The target was the IkB-like protein of African swine fever virus.

Target sequence: MDTIGLFSVEAEHLFVEWVKKCIKKGDLTLFETLFNADPWIVNRCNKNKITVFMLICIYGRLDFLRFLFKQESYPGEIVNHYRRDKDGNSAWHYLAEKNNHLLLEEVLDYFGKNGIRVCFPNFNGVTPIMKAAMRGRTLSVLSLLKYGANPNRKDYLKGFTTWDWAVFTGHADLVKTLNKGYQKPLFMHFPLYKLDVFHRRFKKKPKIIITGCEDNVYEKLPEQNSNFLCVKKLNKYGK

Starting minibinder: HRRSRAERKAIARREARQLGRALRRAASRQARFAPSGRDRRRQIRRINDMADDLQAYMMEQLR

The two are predicted to dock like this:
């Protein structure tokens, strides 16, 4: 049932804070009942503009996510994953910084079916992949690169790229992985960049071969007998 | 004219009651498909308790 006009600003914020308790407890049955009463609740937000969907991502409730995905006829029909909190963070920023790359990948696989952009900078120019780097989430950085995130963007705070954040926050495992270079199948590349900055901070030059762009559109390639899903990057400029 | 704080709270209280009613209606619809009468009564009781909790929470915050 559509409850248009049910939520004044005050009621919406309080309702979302109450729903947050449900999400923190993992009470899927209550959440299903709420959703069936009003599916729009997933896009409602608290006073910090954090949506119910973002809260599900923050608390890593995979069962809630899978329930929501089953309710959509196509990715994004109900869930607006592009919503931004008061700092400009999307659900992708929260997923990227969380220590759960498998959760991040499941959500990327779901919304990425239609070439969904995941490279949104927040109001400080910080992208989801930078958030992952700040937290040393090496596997999540690799997952985001696989889905075409652009690690070359600079934030508006320090002019830092993803690499600069990994170094600045002291995440040696992530920096070591970047130093060794990330090797992808022929049809998946990301740009090499900022190698001069990288060398000023470390002894080794990374050997990363990159051919990405800011707008990442993917076409699923025929499967090969390999450990990785192969995708073709579609470049609208003919690259 | 911009609504006063009291008017905004009054609207929010009305909406809290509407939410409680919506939850109870959803519970009734969902309960028709419960596997047994005992499961139906348990489900309805649980959702009614949660609707009461939601209403009480919101009313307390809007005092």

All structures and outcomes here are predictions from a structural model, plausible but never verified by measurement.

## Mutant 1: R46N

Binder Arg46, on helix 2, rested against target Thr29. What R46N did, basically, was reduce predicted binding, so the starting design stayed the parent. Asn46 made no lasting contact, probably being too short to reach the target.

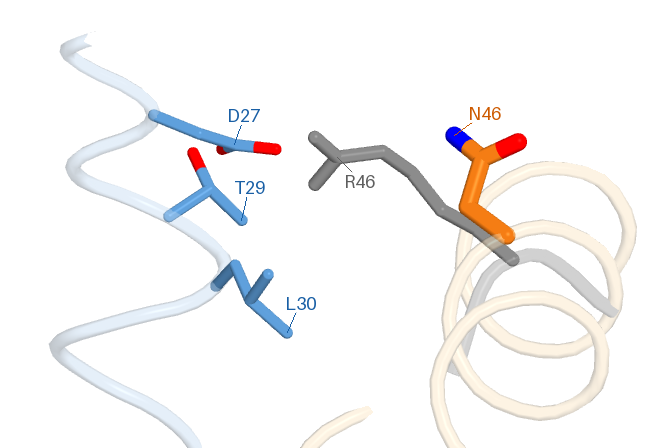
R46N, with the old side chain gray, the new one orange, and target Asp27, Thr29 and Leu30 blue. Throughout, dashed lines are the polar contacts of just the one model drawn; the discussion ignores those that don't recur across predictions.

## Mutant 2: Q18R/Q61V

Binder Gln18, on helix 1, had no regular partner, while Gln61, near the end of helix 2, touched target Leu14. Incorporating Q18R/Q61V lowered the computed affinity, and the pair was dropped. Arg18 hydrogen-bonded to the target backbone at Ile4 and Leu6, and Val61 still met Leu14, so the contacts left the loss unexplained.

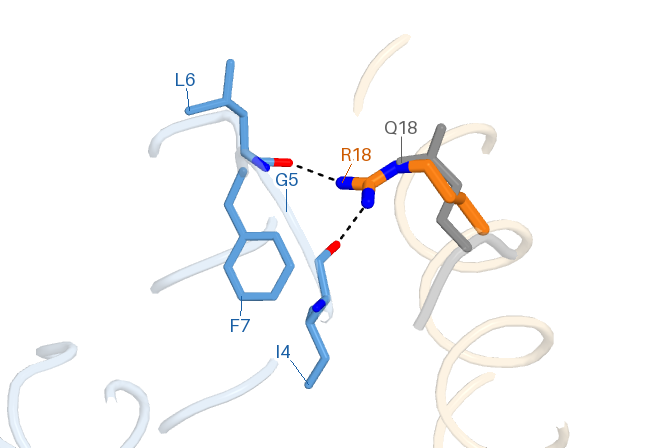
Q18R from the double mutant, with target Ile4, Leu6 and Phe7.

## Mutant 3: Q18R

The binder's unengaged Gln18 was next mutated alone. In the Q18R variant, the modelled hold on the target was about the same, and the parent stood. The backbone bonds formed again, perhaps offset by binder Glu15 losing contacts with target Phe7 and Ser8. This pointed to Q61V as the previous mutant's liability.

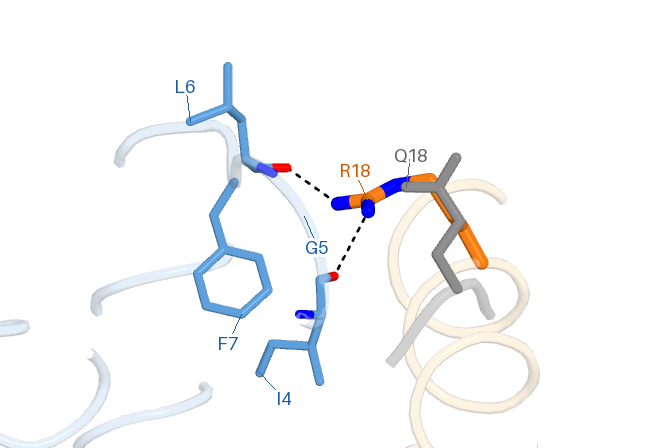
Q18R alone, with target residues Ile4 through Phe7.

## Mutant 4: E15T

Binder Glu15, on helix 1, lay against target Phe7 and hydrogen-bonded to both the backbone and side chain of Ser8. Given E15T, the mutant was expected to fall short of the parent, and was set aside. Thr15 touched target Phe7 and Ala11 but made neither bond to Ser8, which likely explained the drop.

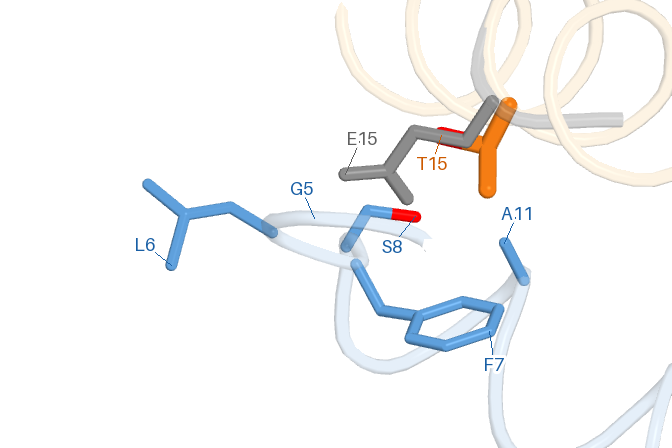
E15T beside target Phe7, Ser8 and Ala11.

## Mutant 5: E15D/Q30E

This pair changed binder Glu15, the partner of target Ser8, and Gln30, farther along helix 1, which grazed target Thr33 and Asn36. The net effect of E15D/Q30E was to boost predicted binding, making this the parent. Asp15 kept both Ser8 bonds and added target Ala11, while Glu30 settled against Asn36. A shorter carboxylate may fit this target loop more snugly, but neither mutation was tested alone.

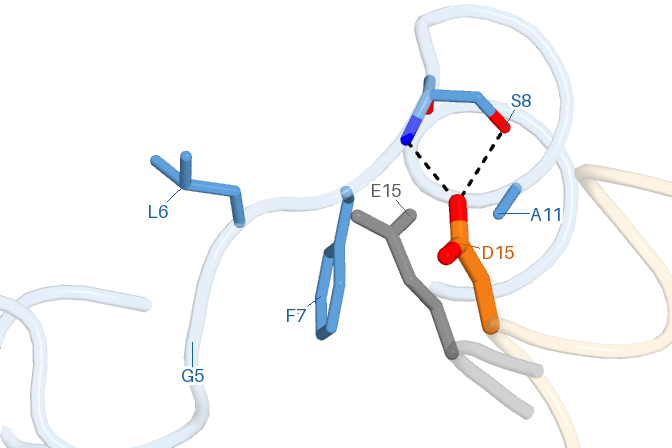
E15D beside target Phe7, Ser8 and Ala11.

## Mutant 6: Q61L

Binder Gln61 still leaned on target Leu14. Incorporating Q61L cut predicted affinity sharply, and the parent was retained. Leu61 touched the same leucine, and although contacts shifted along helix 1, none clearly accounted for so large a loss. Together with Q61V, it suggested that branched hydrophobic side chains suited this position poorly.

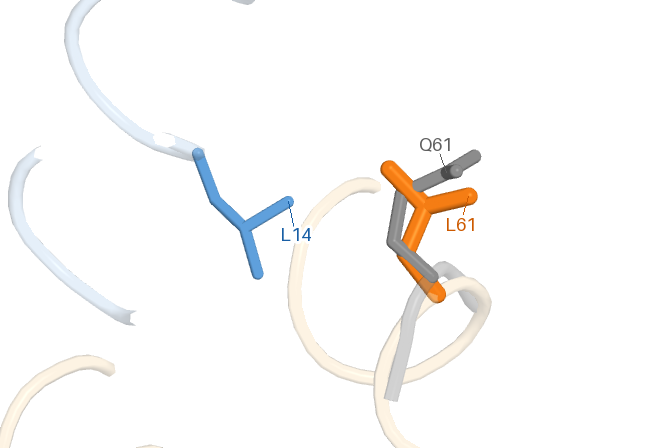
Q61L next to target Leu14.

## Mutant 7: A26Q

Binder Ala26, on helix 1, touched only target Ala37. In the A26Q variant, the computed grip was slightly stronger, and the mutation was carried forward. Gln26 reached target Asn36 as well as Ala37. Binder Glu30 meanwhile let go of Asn36, which may have limited the gain.

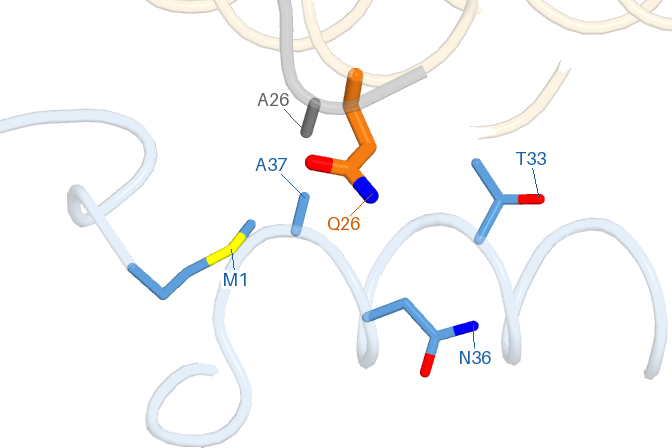
A26Q with target Thr33, Asn36 and Ala37.

## Mutant 8: D15A/M50I

Binder Asp15 held target Ser8, and Met50, on helix 2, lay against target Trp18, Leu30 and Leu34. Given D15A/M50I, the mutant was expected to bind far more weakly than the parent, and was discarded. The model could not place it reliably. Alanine cannot make aspartate's side-chain hydrogen bonds, and a β-branched isoleucine may fit badly, so either could have been responsible.

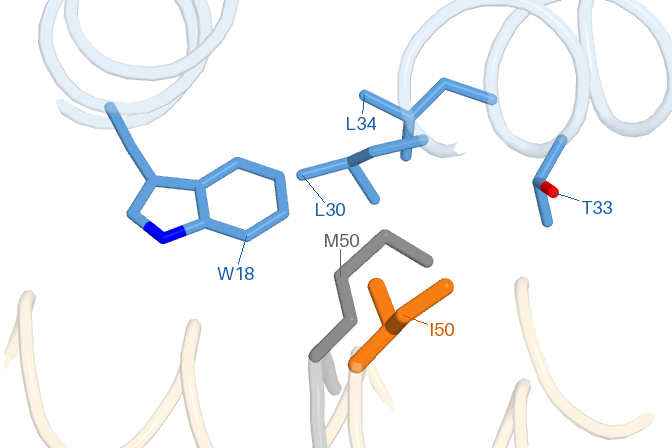
M50I with target Trp18, Leu30, Thr33 and Leu34.

## Mutant 9: M50A/Q61G

Two binder residues were trimmed: Met50, against target Trp18, Leu30 and Leu34, and Gln61, against target Leu14. What M50A/Q61G did was improve predicted binding, giving a new parent. Ala50 still touched Trp18 and Leu30, while Gly61 only brushed Leu14. Binder Leu23 and Gln26 gained target Thr33, and binder Tyr57 gained target Glu17. Less bulk may have let the helices seat better, though the two contributions could not be separated.

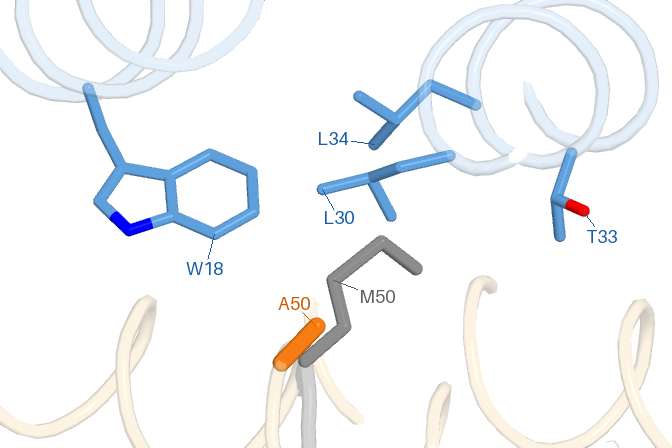
M50A with target Trp18, Leu30, Thr33 and Leu34.

## Mutant 10: L23R

Binder Leu23, on helix 1, nestled against target Thr33 and Leu34. Incorporating L23R greatly reduced the expected affinity, and it went no further. No dependable binding mode emerged, presumably because this largely nonpolar spot could not accommodate a long, charged side chain.

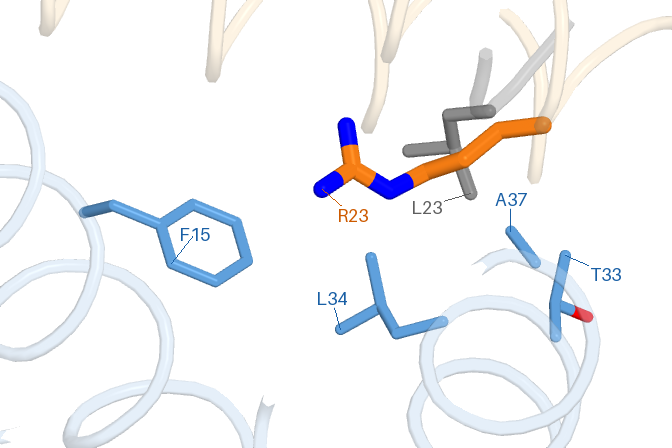
L23R with target Phe15, Thr33, Leu34 and Ala37.

## Mutant 11: L19D/L54Y

Binder Leu19, on helix 1, contacted target Ile4, Phe7 and Phe15, while Leu54, on helix 2, contacted target Phe15 and Trp18. In the L19D/L54Y variant, the predicted hold was far weaker, leaving the parent in place. The binder moved to another site, with Asp19 salt-bridged to target Arg153 and Tyr54 against target Arg84 and Phe123. Burying a carboxylate at the original site was probably costly, and the larger tyrosine may have contributed.

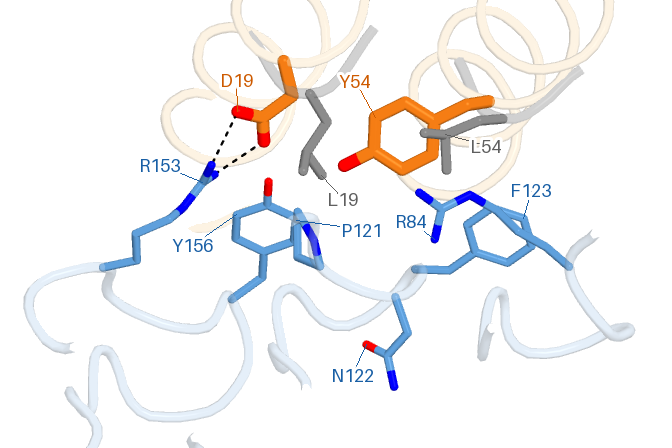
L19D/L54Y, with the old binder laid onto the new pose, near target Arg84, Phe123, Arg153 and Tyr156.

## Mutant 12: R8Y/Q26T

On binder helix 1, Arg8 formed a salt bridge with target Glu10, and Gln26 covered target Thr33, Asn36 and Ala37. Given R8Y/Q26T, the mutant was expected to trail the parent slightly, and was not kept. Thr26 retained those neighbours, whereas Tyr8 found no stable partner, making the lost salt bridge the likelier, though unproven, cause.

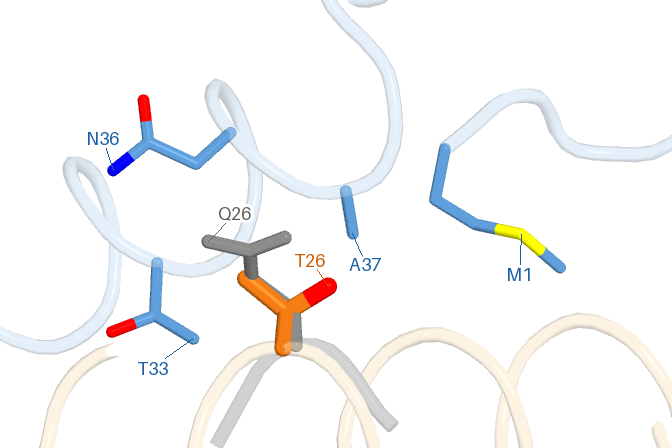
Q26T with target Thr33, Asn36 and Ala37.

## Mutant 13: L23I/L54M/Y57F

Binder Leu23 touched target Thr33 and Leu34, Leu54 touched target Phe15 and Trp18, and Tyr57, also on helix 2, spanned target Leu14, Glu17, Trp18 and Lys21. In essence, L23I/L54M/Y57F raised predicted binding slightly, and this became the parent. Ile23 kept Leu34, Met54 kept both aromatics, and Phe57 kept Glu17 and Trp18. With no partners added, the contacts did not explain the gain; the trio may simply have fitted better.

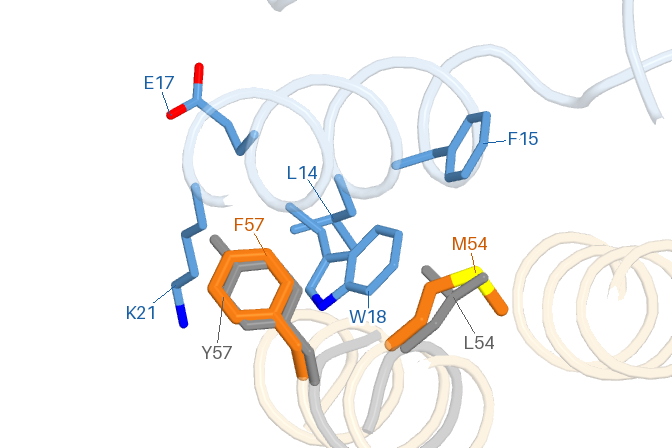
Y57F and L54M with target Leu14, Phe15, Glu17, Trp18 and Lys21.

## Mutant 14: D49E

Binder Asp49, on helix 2, made no persistent contact with the target. Incorporating D49E left computed affinity essentially unaltered, and the parent remained. Glu49 was equally unengaged, as one would expect of a conservative change outside the interface.

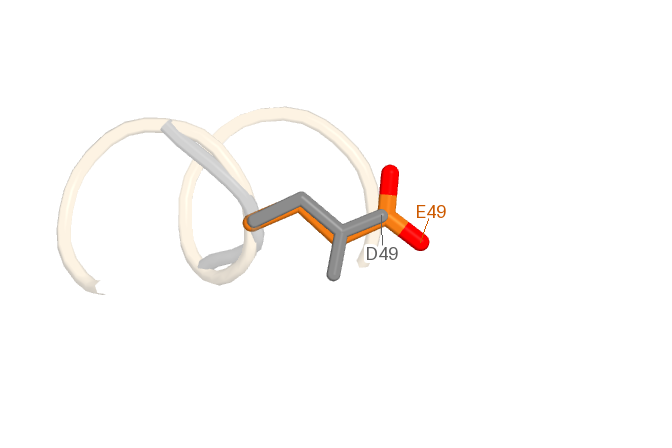
D49E, with no target residue close enough to draw.

## Mutant 15: R2H/R14A/Q18R

Binder Arg2, in a loop, and Arg14, on helix 1, had no consistent partners, and Gln18 just skimmed target Ile4. In the R2H/R14A/Q18R variant, the modelled hold was much the same, so none was adopted. His2 and Ala14 stayed free, while Arg18 again bonded to the target backbone at Ile4 and Leu6. Losses elsewhere, including binder Arg46's salt bridge to target Asp27, may have cancelled any benefit.

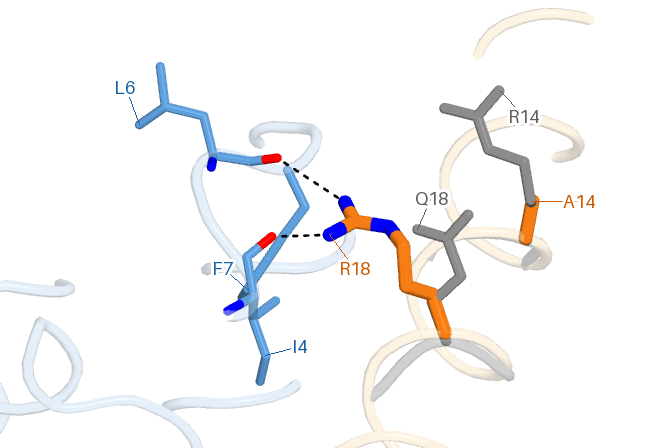
Q18R and R14A with target Ile4, Leu6 and Phe7.

## Mutant 16: A50F/M54Y/F57W

Binder Ala50, Met54 and Phe57 all bordered target Trp18, and also touched target Leu30, Phe15 and Glu17, respectively. Given A50F/M54Y/F57W, the mutant was expected to fall far short of the parent, and was dropped. The larger rings kept those partners and even added some, but binder Asp15 lost its side-chain bond to target Ser8 and its contact with Ala11. The combined bulk probably disturbed the seating of helix 1.

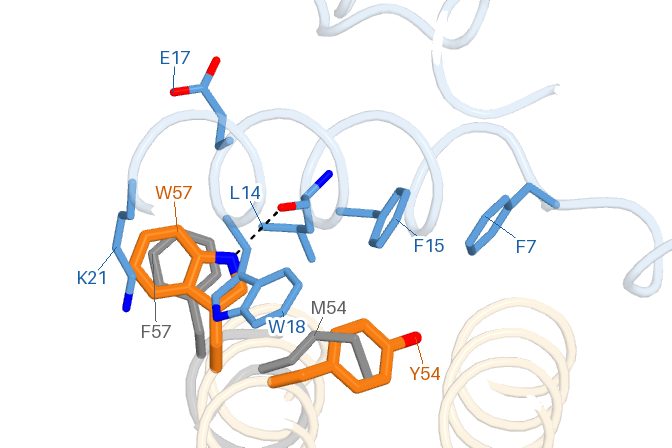
F57W and M54Y with target Leu14, Phe15, Glu17 and Trp18.

## Mutant 17: Q18R

Binder Gln18, in glancing contact with target Ile4, was mutated alone in the current parent. What Q18R did, basically, was leave predicted binding as it was, so glutamine stayed. Arg18 made its usual backbone bonds and also lay against target Phe7. These bonds may have done little more than replace bonds to water.

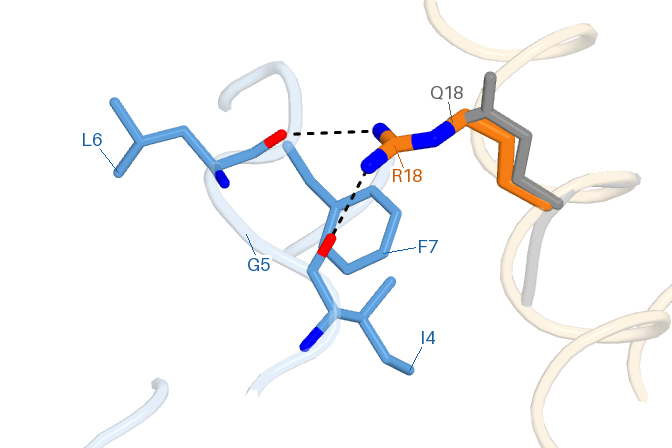
Q18R with target Ile4, Gly5, Leu6 and Phe7.

## Mutant 18: Q26L/F57M

Binder Gln26 met target Thr33, Asn36 and Ala37, and Phe57 met target Glu17 and Trp18. Incorporating Q26L/F57M lowered predicted affinity steeply, and the parent stood. Leu26 traded Thr33 and Asn36 for target Ile4, and binder Glu30 lost its hydrogen bonds to that same polar pair. Met57 kept its neighbours and added target Lys21. The broken polar network, the missing ring, or both could have been to blame.

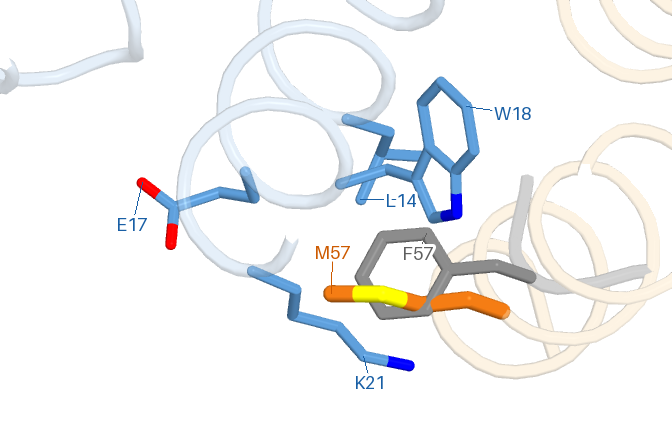
F57M with target Leu14, Glu17, Trp18 and Lys21.

## What the predictions favored

The best design was mutant 13, carrying E15D/L23I/A26Q/Q30E/M50A/L54M/Y57F/Q61G, and it was predicted to bind far better than the start.

Final sequence: HRRSRAERKAIARRDARQLGRAIRRQASREARFAPSGRDRRRQIRRINDAADDMQAFMMEGLR

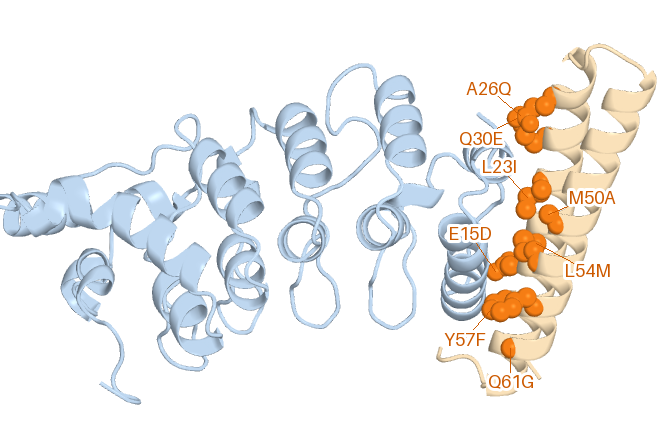
The final complex, with the target pale blue, the binder pale orange, and side chains that differ from the start as orange spheres.

The predictions favored a hydrophobic core of moderate bulk. On helix 1, binder Leu19 covered target Phe7 and Phe15, and Ile23 met target Leu34. On helix 2, a small residue at 50, leucine or methionine at 54 and a single aromatic ring at 57 surrounded target Trp18, though these preferences came from combined mutations.

Around that core, they favored polar binder residues: a carboxylate at 15 for target Ser8, glutamine at 26 and glutamate at 30 for target Thr33 and Asn36, and arginines at 8 and 46 for target Glu10 and Asp27.

They disfavored designs with charge at binder positions 19 or 23, several enlarged aromatics around target Trp18, or valine or leucine at binder position 61, where glycine served well. Extra hydrogen bonds from binder position 18 brought no predicted gain.